# Editing an antibody Fv against ribosomal protein bL12

The target is large ribosomal subunit protein bL12 from Pseudomonas aeruginosa.

Target sequence: MALTNEDIINAVSEMSVMQVVELIKAMEEKFGVTAAAATVAAAGPAAAAAEEQTEFTIVLAEAGDKKVNVIKVVRELTGLGLKEAKAVVDGAPGVVKEGASKEEAEAAKKALEEAGAKVELK

Starting heavy (HC) and light (LC) chains, each numbered sequentially: VH: QVQLVQSGAEVKKPGASVKVSCKAFGYTFTDHNIHWVRQAPGQGLEWVGWIFQDDGYTRYAQKFQGRVTMTRDTSISTAYMELSRLRSDDTAVYYCARQAEPGSFYFDSWGQGTMVTVSS VL: DIQMTQSPSSVSASVGDRVTIACQASQYISNYLNWYQQRPGKAPQLLIYKASTLQSGVPSRFSGSGSGTDFTLTINSLQPEDFATYYCQQGSSPPLTFGGGTKLEIK

Predicted structure:
Amino acid sequence: MALTNEDIINAVSEMSVMQVVELIKAMEEKFGVTAAAATVAAAGPAAAAAEEQTEFTIVLAEAGDKKVNVIKVVRELTGLGLKEAKAVVDGAPGVVKEGASKEEAEAAKKALEEAGAKVELK
Amino acid sequence: QVQLVQSGAEVKKPGASVKVSCKAFGYTFTDHNIHWVRQAPGQGLEWVGWIFQDDGYTRYAQKFQGRVTMTRDTSISTAYMELSRLRSDDTAVYYCARQAEPGSFYFDSWGQGTMVTVSS
Amino acid sequence: DIQMTQSPSSVSASVGDRVTIACQASQYISNYLNWYQQRPGKAPQLLIYKASTLQSGVPSRFSGSGSGTDFTLTINSLQPEDFATYYCQQGSSPPLTFGGGTKLEIK
Repeated sequence: MALTNEDIINAVSEMSVMQVVELIKAMEEKFGVTAAAATVAAAGPAAAAAEEQTEFTIVLAEAGDKKVNVIKVVRELTGLGLKEAKAVVDGAPGVVKEGASKEEAEAAKKALEEAGAKVELK
Repeated sequence: QVQLVQSGAEVKKPGASVKVSCKAFGYTFTDHNIHWVRQAPGQGLEWVGWIFQDDGYTRYAQKFQGRVTMTRDTSISTAYMELSRLRSDDTAVYYCARQAEPGSFYFDSWGQGTMVTVSS
Repeated sequence: DIQMTQSPSSVSASVGDRVTIACQASQYISNYLNWYQQRPGKAPQLLIYKASTLQSGVPSRFSGSGSGTDFTLTINSLQPEDFATYYCQQGSSPPLTFGGGTKLEIK
């Protein structure tokens, strides 16, 4: 009598998590392979680490010596009024904008740095 | 209560200029940016630019840079958009729209629209 | 510039139906997505801002969802006054851009 795939599935389904782990280890030893590639692909921080960041926070680290120019750029980026934009620049270090794309964040950093600020993208 | 009332329809020839007004009611005019958005007949919406009512600072879409001028008169709570060197493809309804809050680009009040027709 | 792709371009539906309208941004815009209704011959009116927040006075049969690049406007139990054109608009960065519109027609 031959074991069917269904017989094997039924037997494994009755095992505890620890028993399944021991079975996997035994199979790895017998067949000279590792399940790590499948486990890593399914669960690992390594898979998450391969993805590029899609959302950026634009942080004004330092306003620099030319605050008027920085205020102008902040207004263009955010649509803030003069008072609110001045408060952002005077309150450096601080957040200019959250939820920016990579393209937007890089363009904003360039514009703010050309105005004399120091900028971090987080 | 918030209301934006625009000037009446205009018919212009190619090469002319048009100036559209937008009078604001029911709120503190200088607290809100005004944007201008246009809609060609049977078409979608196209952003033209904005003006900060507090100090008159402006930003225009690149397509209109050099042809559009946005101004305001805070004493009568009125924003203006002037478009020069008109072409037939400038035929559209022009809307003013109020930015609802600082730092967020959405429009909670719109004028009734001003039809500008440019015909040869 | 951020391109907004709206689908479908038109839809035919009956009073009482449920309709969904999709909007896709060409780049990440977080929740900076707004929806407007435009009735024939009228100015646009704000329905939803920041993807899912209902504007004051808008009926609860309207709802919005999504974040990042993919957004949906849903209208539950259509009413006669809902037959209009709907636009999405990104509010992430200038130039501010609109979807091509979705015309909702009575069947």

All structures and binding changes here come from a computational model that assesses predicted interfaces, and none is measured.

## Round 1: LC Y32K

The LC Y32K variant's predicted engagement with the target intensifies slightly. In CDR-L1, lysine keeps the hydrogen bond that tyrosine makes to the backbone of target E98. It also brings a positive charge near target K97, so the contacts do not explain the gain. This variant becomes the reference, the design on which further edits are made and judged.

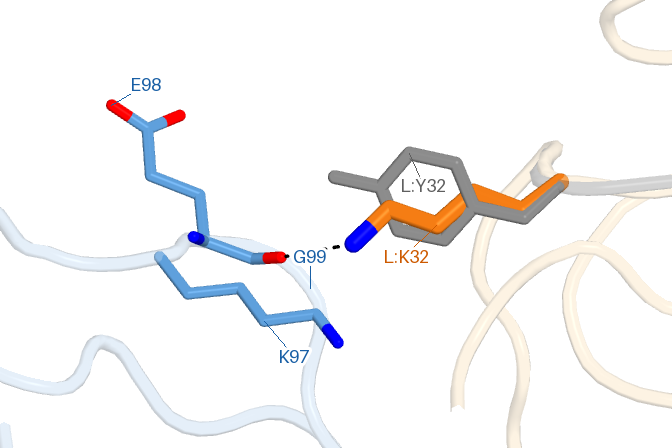
LC Y32K beside target K97, E98 and G99, with the old side chain gray, the new one orange and target residues blue. These views use one predicted model apiece and draw its polar contacts as dashes; the text follows the consensus of the predictions, so the two can differ.

## Round 2: HC H32N

In this binder, HC H32N makes little difference to predicted binding. Neither residue holds a steady target contact from this CDR-H1 position. HC F52 loses some packing at no apparent cost, and the reference stays.

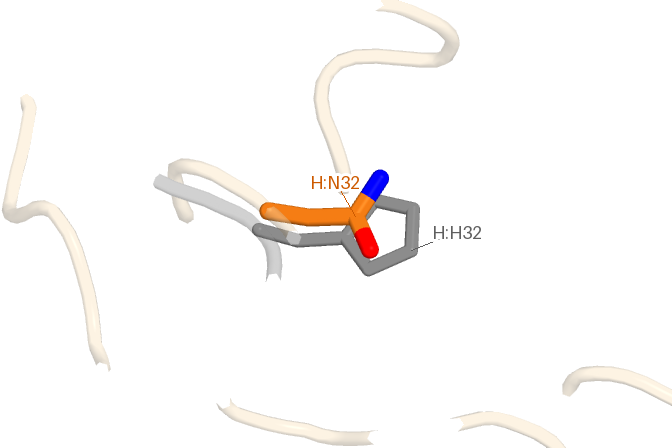
HC H32N, with no target residue close enough to draw.

## Round 3: LC S93T

Relative to the reference, LC S93T is expected to bind about the same. Like serine, this CDR-L3 threonine rests against target E104, and it adds a hydrogen bond to that residue. The bond brings no clear benefit, and the edit is set aside.

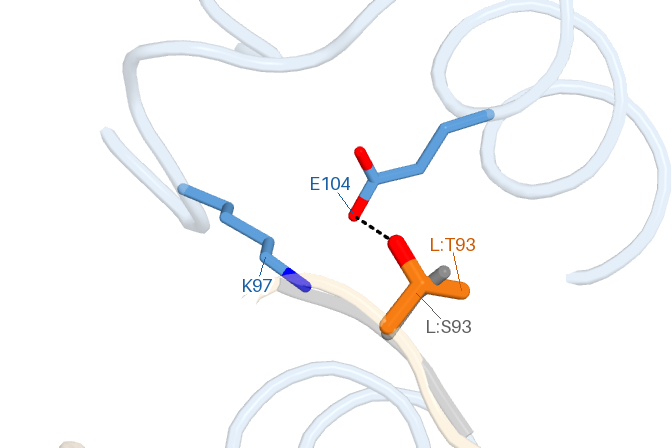
LC S93T beside target K97 and E104.

## Round 4: HC P102N

With HC P102N, the modelled complex seems just as tightly bound. The CDR-H3 proline only grazes target G79, L80 and E84, whereas asparagine hydrogen-bonds to E84. Reduced packing by HC F52 may offset that bond, and the reference is unchanged.

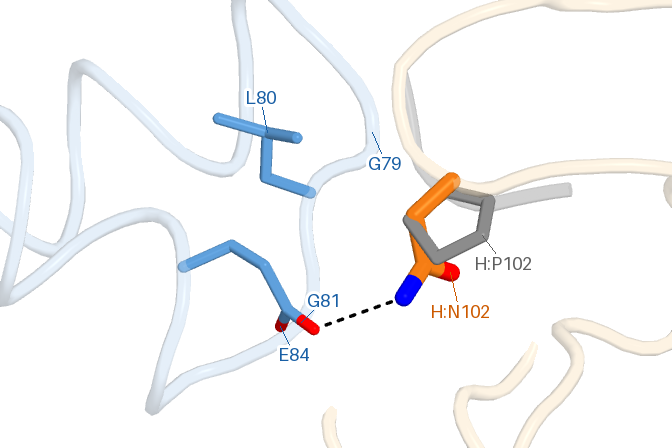
HC P102N near target G79, L80, G81 and E84.

## Round 5: HC R59H and S104L

The binder with HC R59H and S104L is predicted to be comparable to the reference. In CDR-H2, histidine lies against target E76, replacing arginine's hydrogen bond to its backbone. In CDR-H3, leucine merely brushes target T78, as serine does, so its extra hydrophobic surface seems unused. Neither edit is kept.

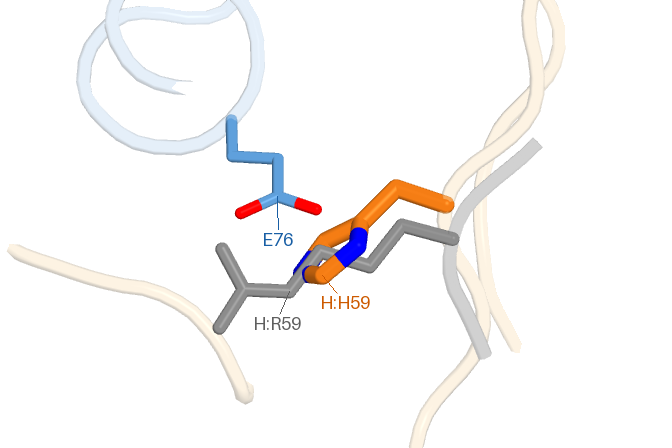
HC R59H beside target E76.

## Round 6: HC Q99K, LC G91Y and LC S92V

With HC Q99K, LC G91Y and LC S92V, predicted engagement fades sharply. In the reference, HC Q99 in CDR-H3 hydrogen-bonds to the backbone of target G79. In CDR-L3, LC S92 bonds to target K97 and E104, while LC G91 has no steady contact.

The variant cannot be placed reliably on the target and is dropped. Valine lacks serine's hydroxyl and tyrosine could crowd the loop, but no single edit can be blamed.

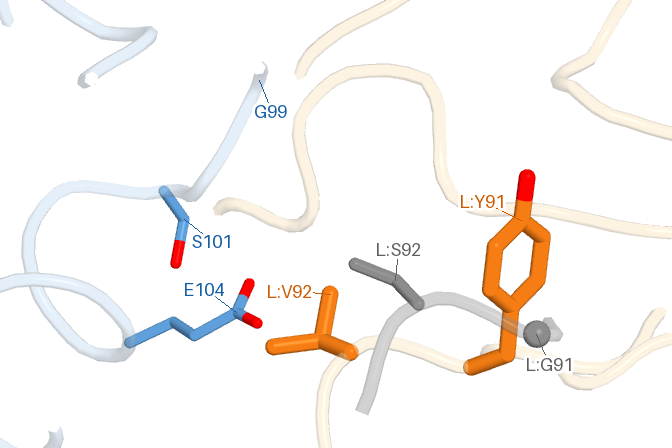
LC S92V and G91Y with target G99, S101 and E104.

## Round 7: HC N33K and Q99L

Together, HC N33K and Q99L greatly reduce predicted binding. Both original amides hydrogen-bond to the backbone of target G79. Lysine keeps that bond from CDR-H1, but leucine's side chain cannot form one. HC D54 also loses its salt bridge to target R75 and its bond to the backbone of target L82, suggesting a wider disturbance. The pair is discarded.

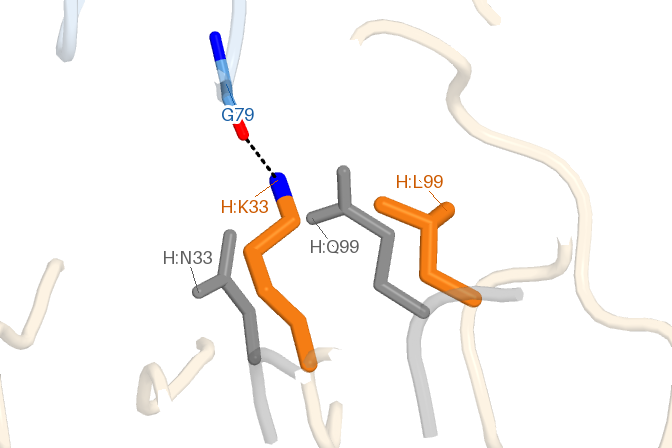
HC N33K and Q99L near target G79.

## Round 8: HC Y57D and LC S93T

Relative to the reference, the variant with HC Y57D and LC S93T is expected to bind worse. The CDR-H2 tyrosine lies against target E76 and hydrogen-bonds to it, while the shorter aspartate only skims target K72. LC T93 again bonds to target E104. Since that edit is neutral alone, HC Y57D is the likelier cause. The reference stands.

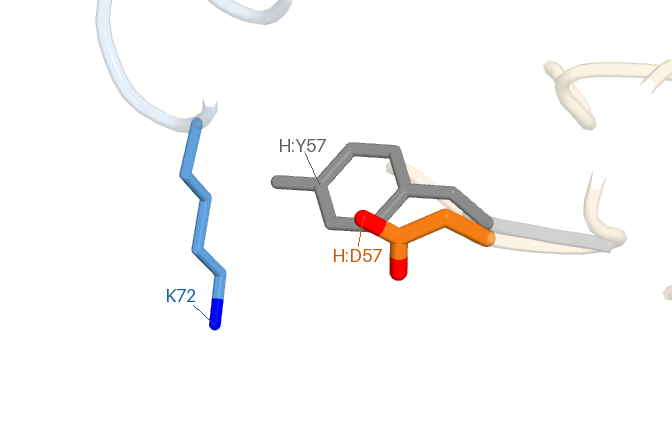
HC Y57D near target K72, with the old binder laid onto the new pose.

## Round 9: HC T58A and LC S93T

With HC T58A and LC S93T, the modelled complex seems slightly more tightly bound. LC T93 adds its bond to target E104. HC position 58, in CDR-H2, has no steady contact before or after, but neighbouring HC R59 gains a salt bridge with target E76. Because LC S93T alone changes little, alanine may help indirectly or in combination. Both edits enter the reference.

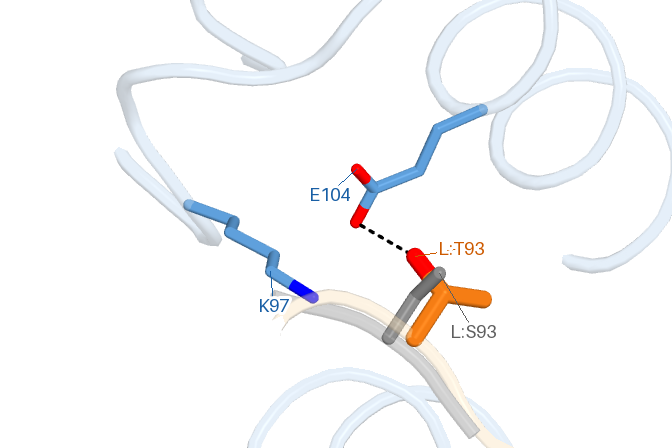
LC S93T with target K97 and E104.

## Round 10: HC N33G and F52Y

The binder with HC N33G and F52Y is computed to roughly match the reference. Glycine gives up the bond to the backbone of target G79. In CDR-H2, tyrosine keeps phenylalanine's packing against target L80 and G81, but not R75 and G79. HC Q99 and G103 gain bonds to the target G79 backbone, which may compensate. Neither edit is carried forward.

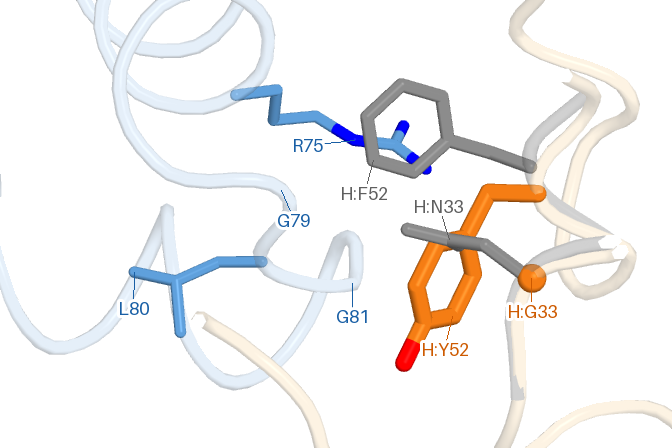
HC F52Y and N33G near target R75, G79, L80 and G81, with the old binder laid onto the new pose.

## Round 11: HC F52I and D54W

Predicted engagement falls steeply with HC F52I and D54W. In the reference, HC F52 covers target R75 and G79 through G81, while HC D54 pairs with target R75 and bonds to the backbone of target L82. No trustworthy placement emerges for the variant, so its contacts are unknown. Losing both the phenyl ring and the acid plausibly undermines the CDR-H2 fit. The reference stays.

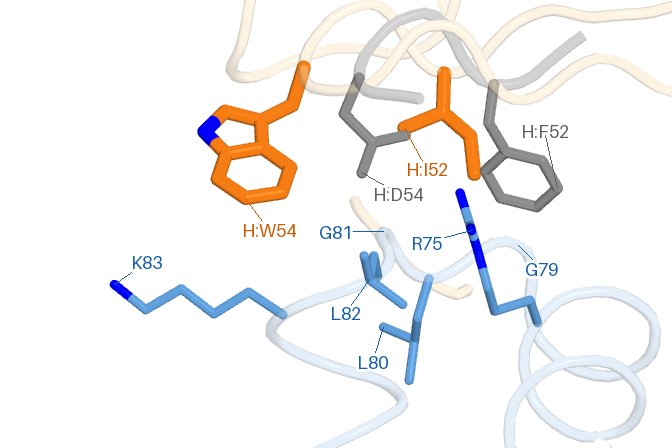
HC F52I and D54W with target R75 and G79 through K83.

## Round 12: HC G103R, HC S104G and LC T53N

In this binder, HC G103R, HC S104G and LC T53N greatly boost predicted binding. HC G103 only grazes the target loop from T78 to L80. Arginine reaches farther from CDR-H3, lying against target L80 and hydrogen-bonding to the backbone of target V96. Its hydrocarbon stem and polar tip suit those two roles.

HC G104 gives up serine's faint contact with target T78, and LC position 53, in CDR-L2, has no steady contact either way. The contacts point to arginine, though its contribution is not isolated. All three edits join the reference.

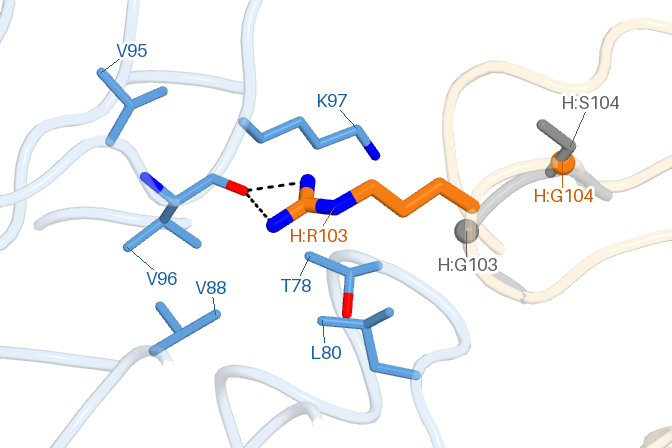
HC G103R and S104G near target T78, L80, V88, V95, V96 and K97.

## Round 13: HC Y57D

Relative to the new reference, HC Y57D is expected to bind worse. Tyrosine's packing against target K72 and E76 and its bond to E76 give way to a glancing contact with target R75. Aspartate is probably too short, and target E76 may repel it. This lone edit supports the inference from round 8 and is dropped.

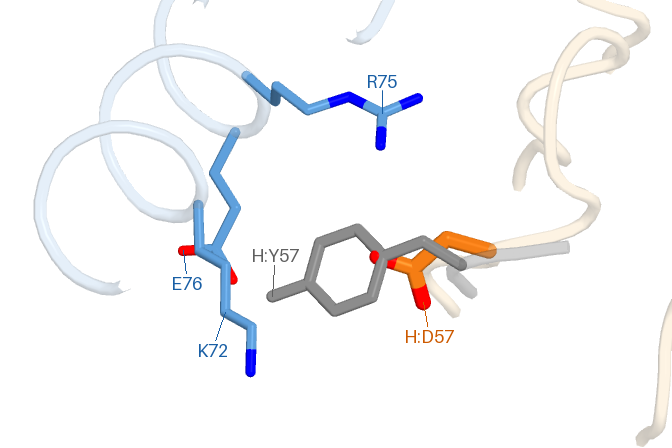
HC Y57D beside target K72, R75 and E76.

## Round 14: HC N33D

With HC N33D, the modelled complex seems far more loosely bound. The hydrogen bond to the backbone of target G79 disappears. Aspartate resembles asparagine in shape but cannot donate a hydrogen bond to a carbonyl. Since glycine is tolerated here in round 10, alongside HC F52Y, the added charge may matter more than the missing bond. The reference keeps asparagine.

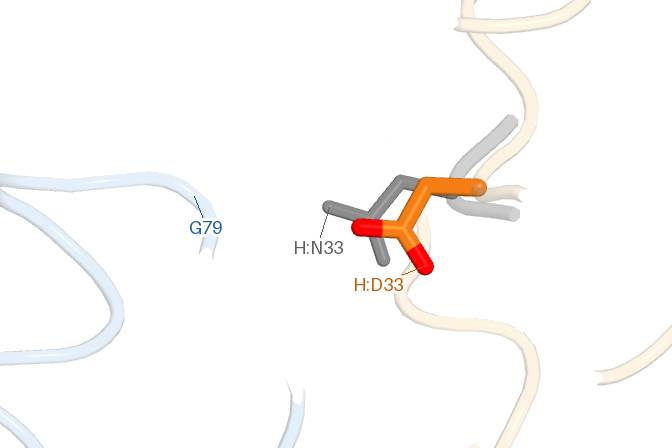
HC N33D beside target G79.

## Round 15: HC F52V, LC G91Y and LC P94E

The binder with HC F52V, LC G91Y and LC P94E is predicted to be much weaker than the reference. Valine meets only target G81, whereas phenylalanine spans target R75, G79 and L80. Neither new CDR-L3 residue holds a target contact, and proline's light touch on target E76 is gone. The bond from HC N33 to target G79 and the salt bridge from HC D54 to target R75 also vanish, suggesting a shifted fit. The edits' effects cannot be separated, and none is kept.

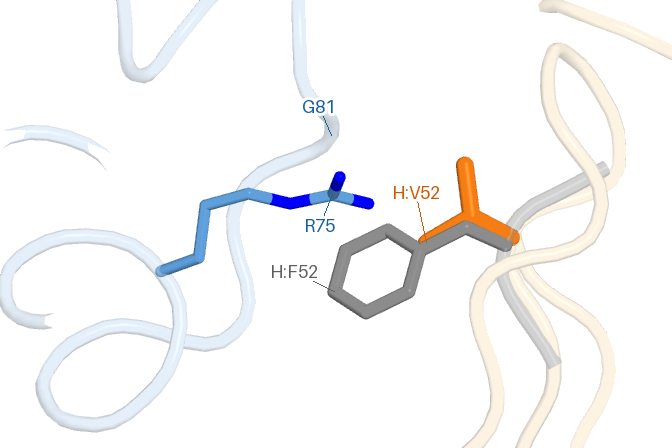
HC F52V near target R75 and G81, with the old binder laid onto the new pose.

## Round 16: HC W50Q and R59N

Predicted engagement remains steady with HC W50Q and R59N. In CDR-H2, glutamine loses tryptophan's packing against target E76 and G79, and asparagine still meets E76 but without a salt bridge. Either these contacts contribute little, or a new backbone bond between HC R103 and target T78 compensates. The reference is unchanged.

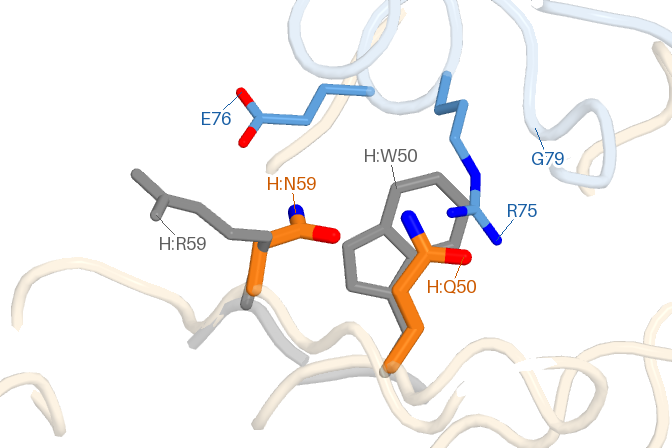
HC R59N and W50Q near target R75, E76 and G79.

## What the target wants from a binder

The best design comes from round 12 and is predicted to bind far better than the start, with a confidently modelled interface. It carries HC T58A, G103R and S104G, and LC Y32K, T53N and S93T.

Final sequence: VH: QVQLVQSGAEVKKPGASVKVSCKAFGYTFTDHNIHWVRQAPGQGLEWVGWIFQDDGYARYAQKFQGRVTMTRDTSISTAYMELSRLRSDDTAVYYCARQAEPRGFYFDSWGQGTMVTVSS VL: DIQMTQSPSSVSASVGDRVTIACQASQYISNKLNWYQQRPGKAPQLLIYKASNLQSGVPSRFSGSGSGTDFTLTINSLQPEDFATYYCQQGSTPPLTFGGGTKLEIK

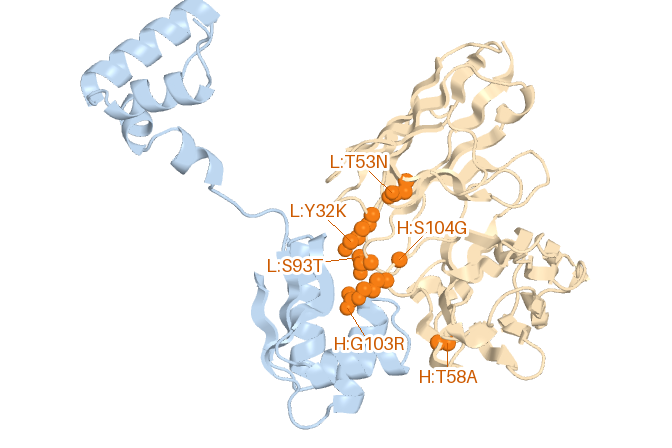
The final complex, with the target pale blue, the binder pale orange and side chains that differ from the start as orange spheres.

Around the target's G79 loop, the predictions favor a neutral hydrogen-bond donor at HC 33 and an aromatic ring at HC 52. Against the adjoining helix, they favor tyrosine at HC 57 for target E76 and an acid at HC 54 for target R75. The largest gain accompanies arginine at HC 103, reaching target L80 and V96. The evidence for HC 52, 54 and 103 comes only from combined edits. HC D55, HC F105 and LC Y28 also line the interface but are untested, while HC 50 and 59 tolerate the replacements tried.

The predictions disfavor aspartate at HC 33 or 57. They also disfavor the combinations that put a branched aliphatic residue at HC 52, replace HC Q99 or place tyrosine at LC 91.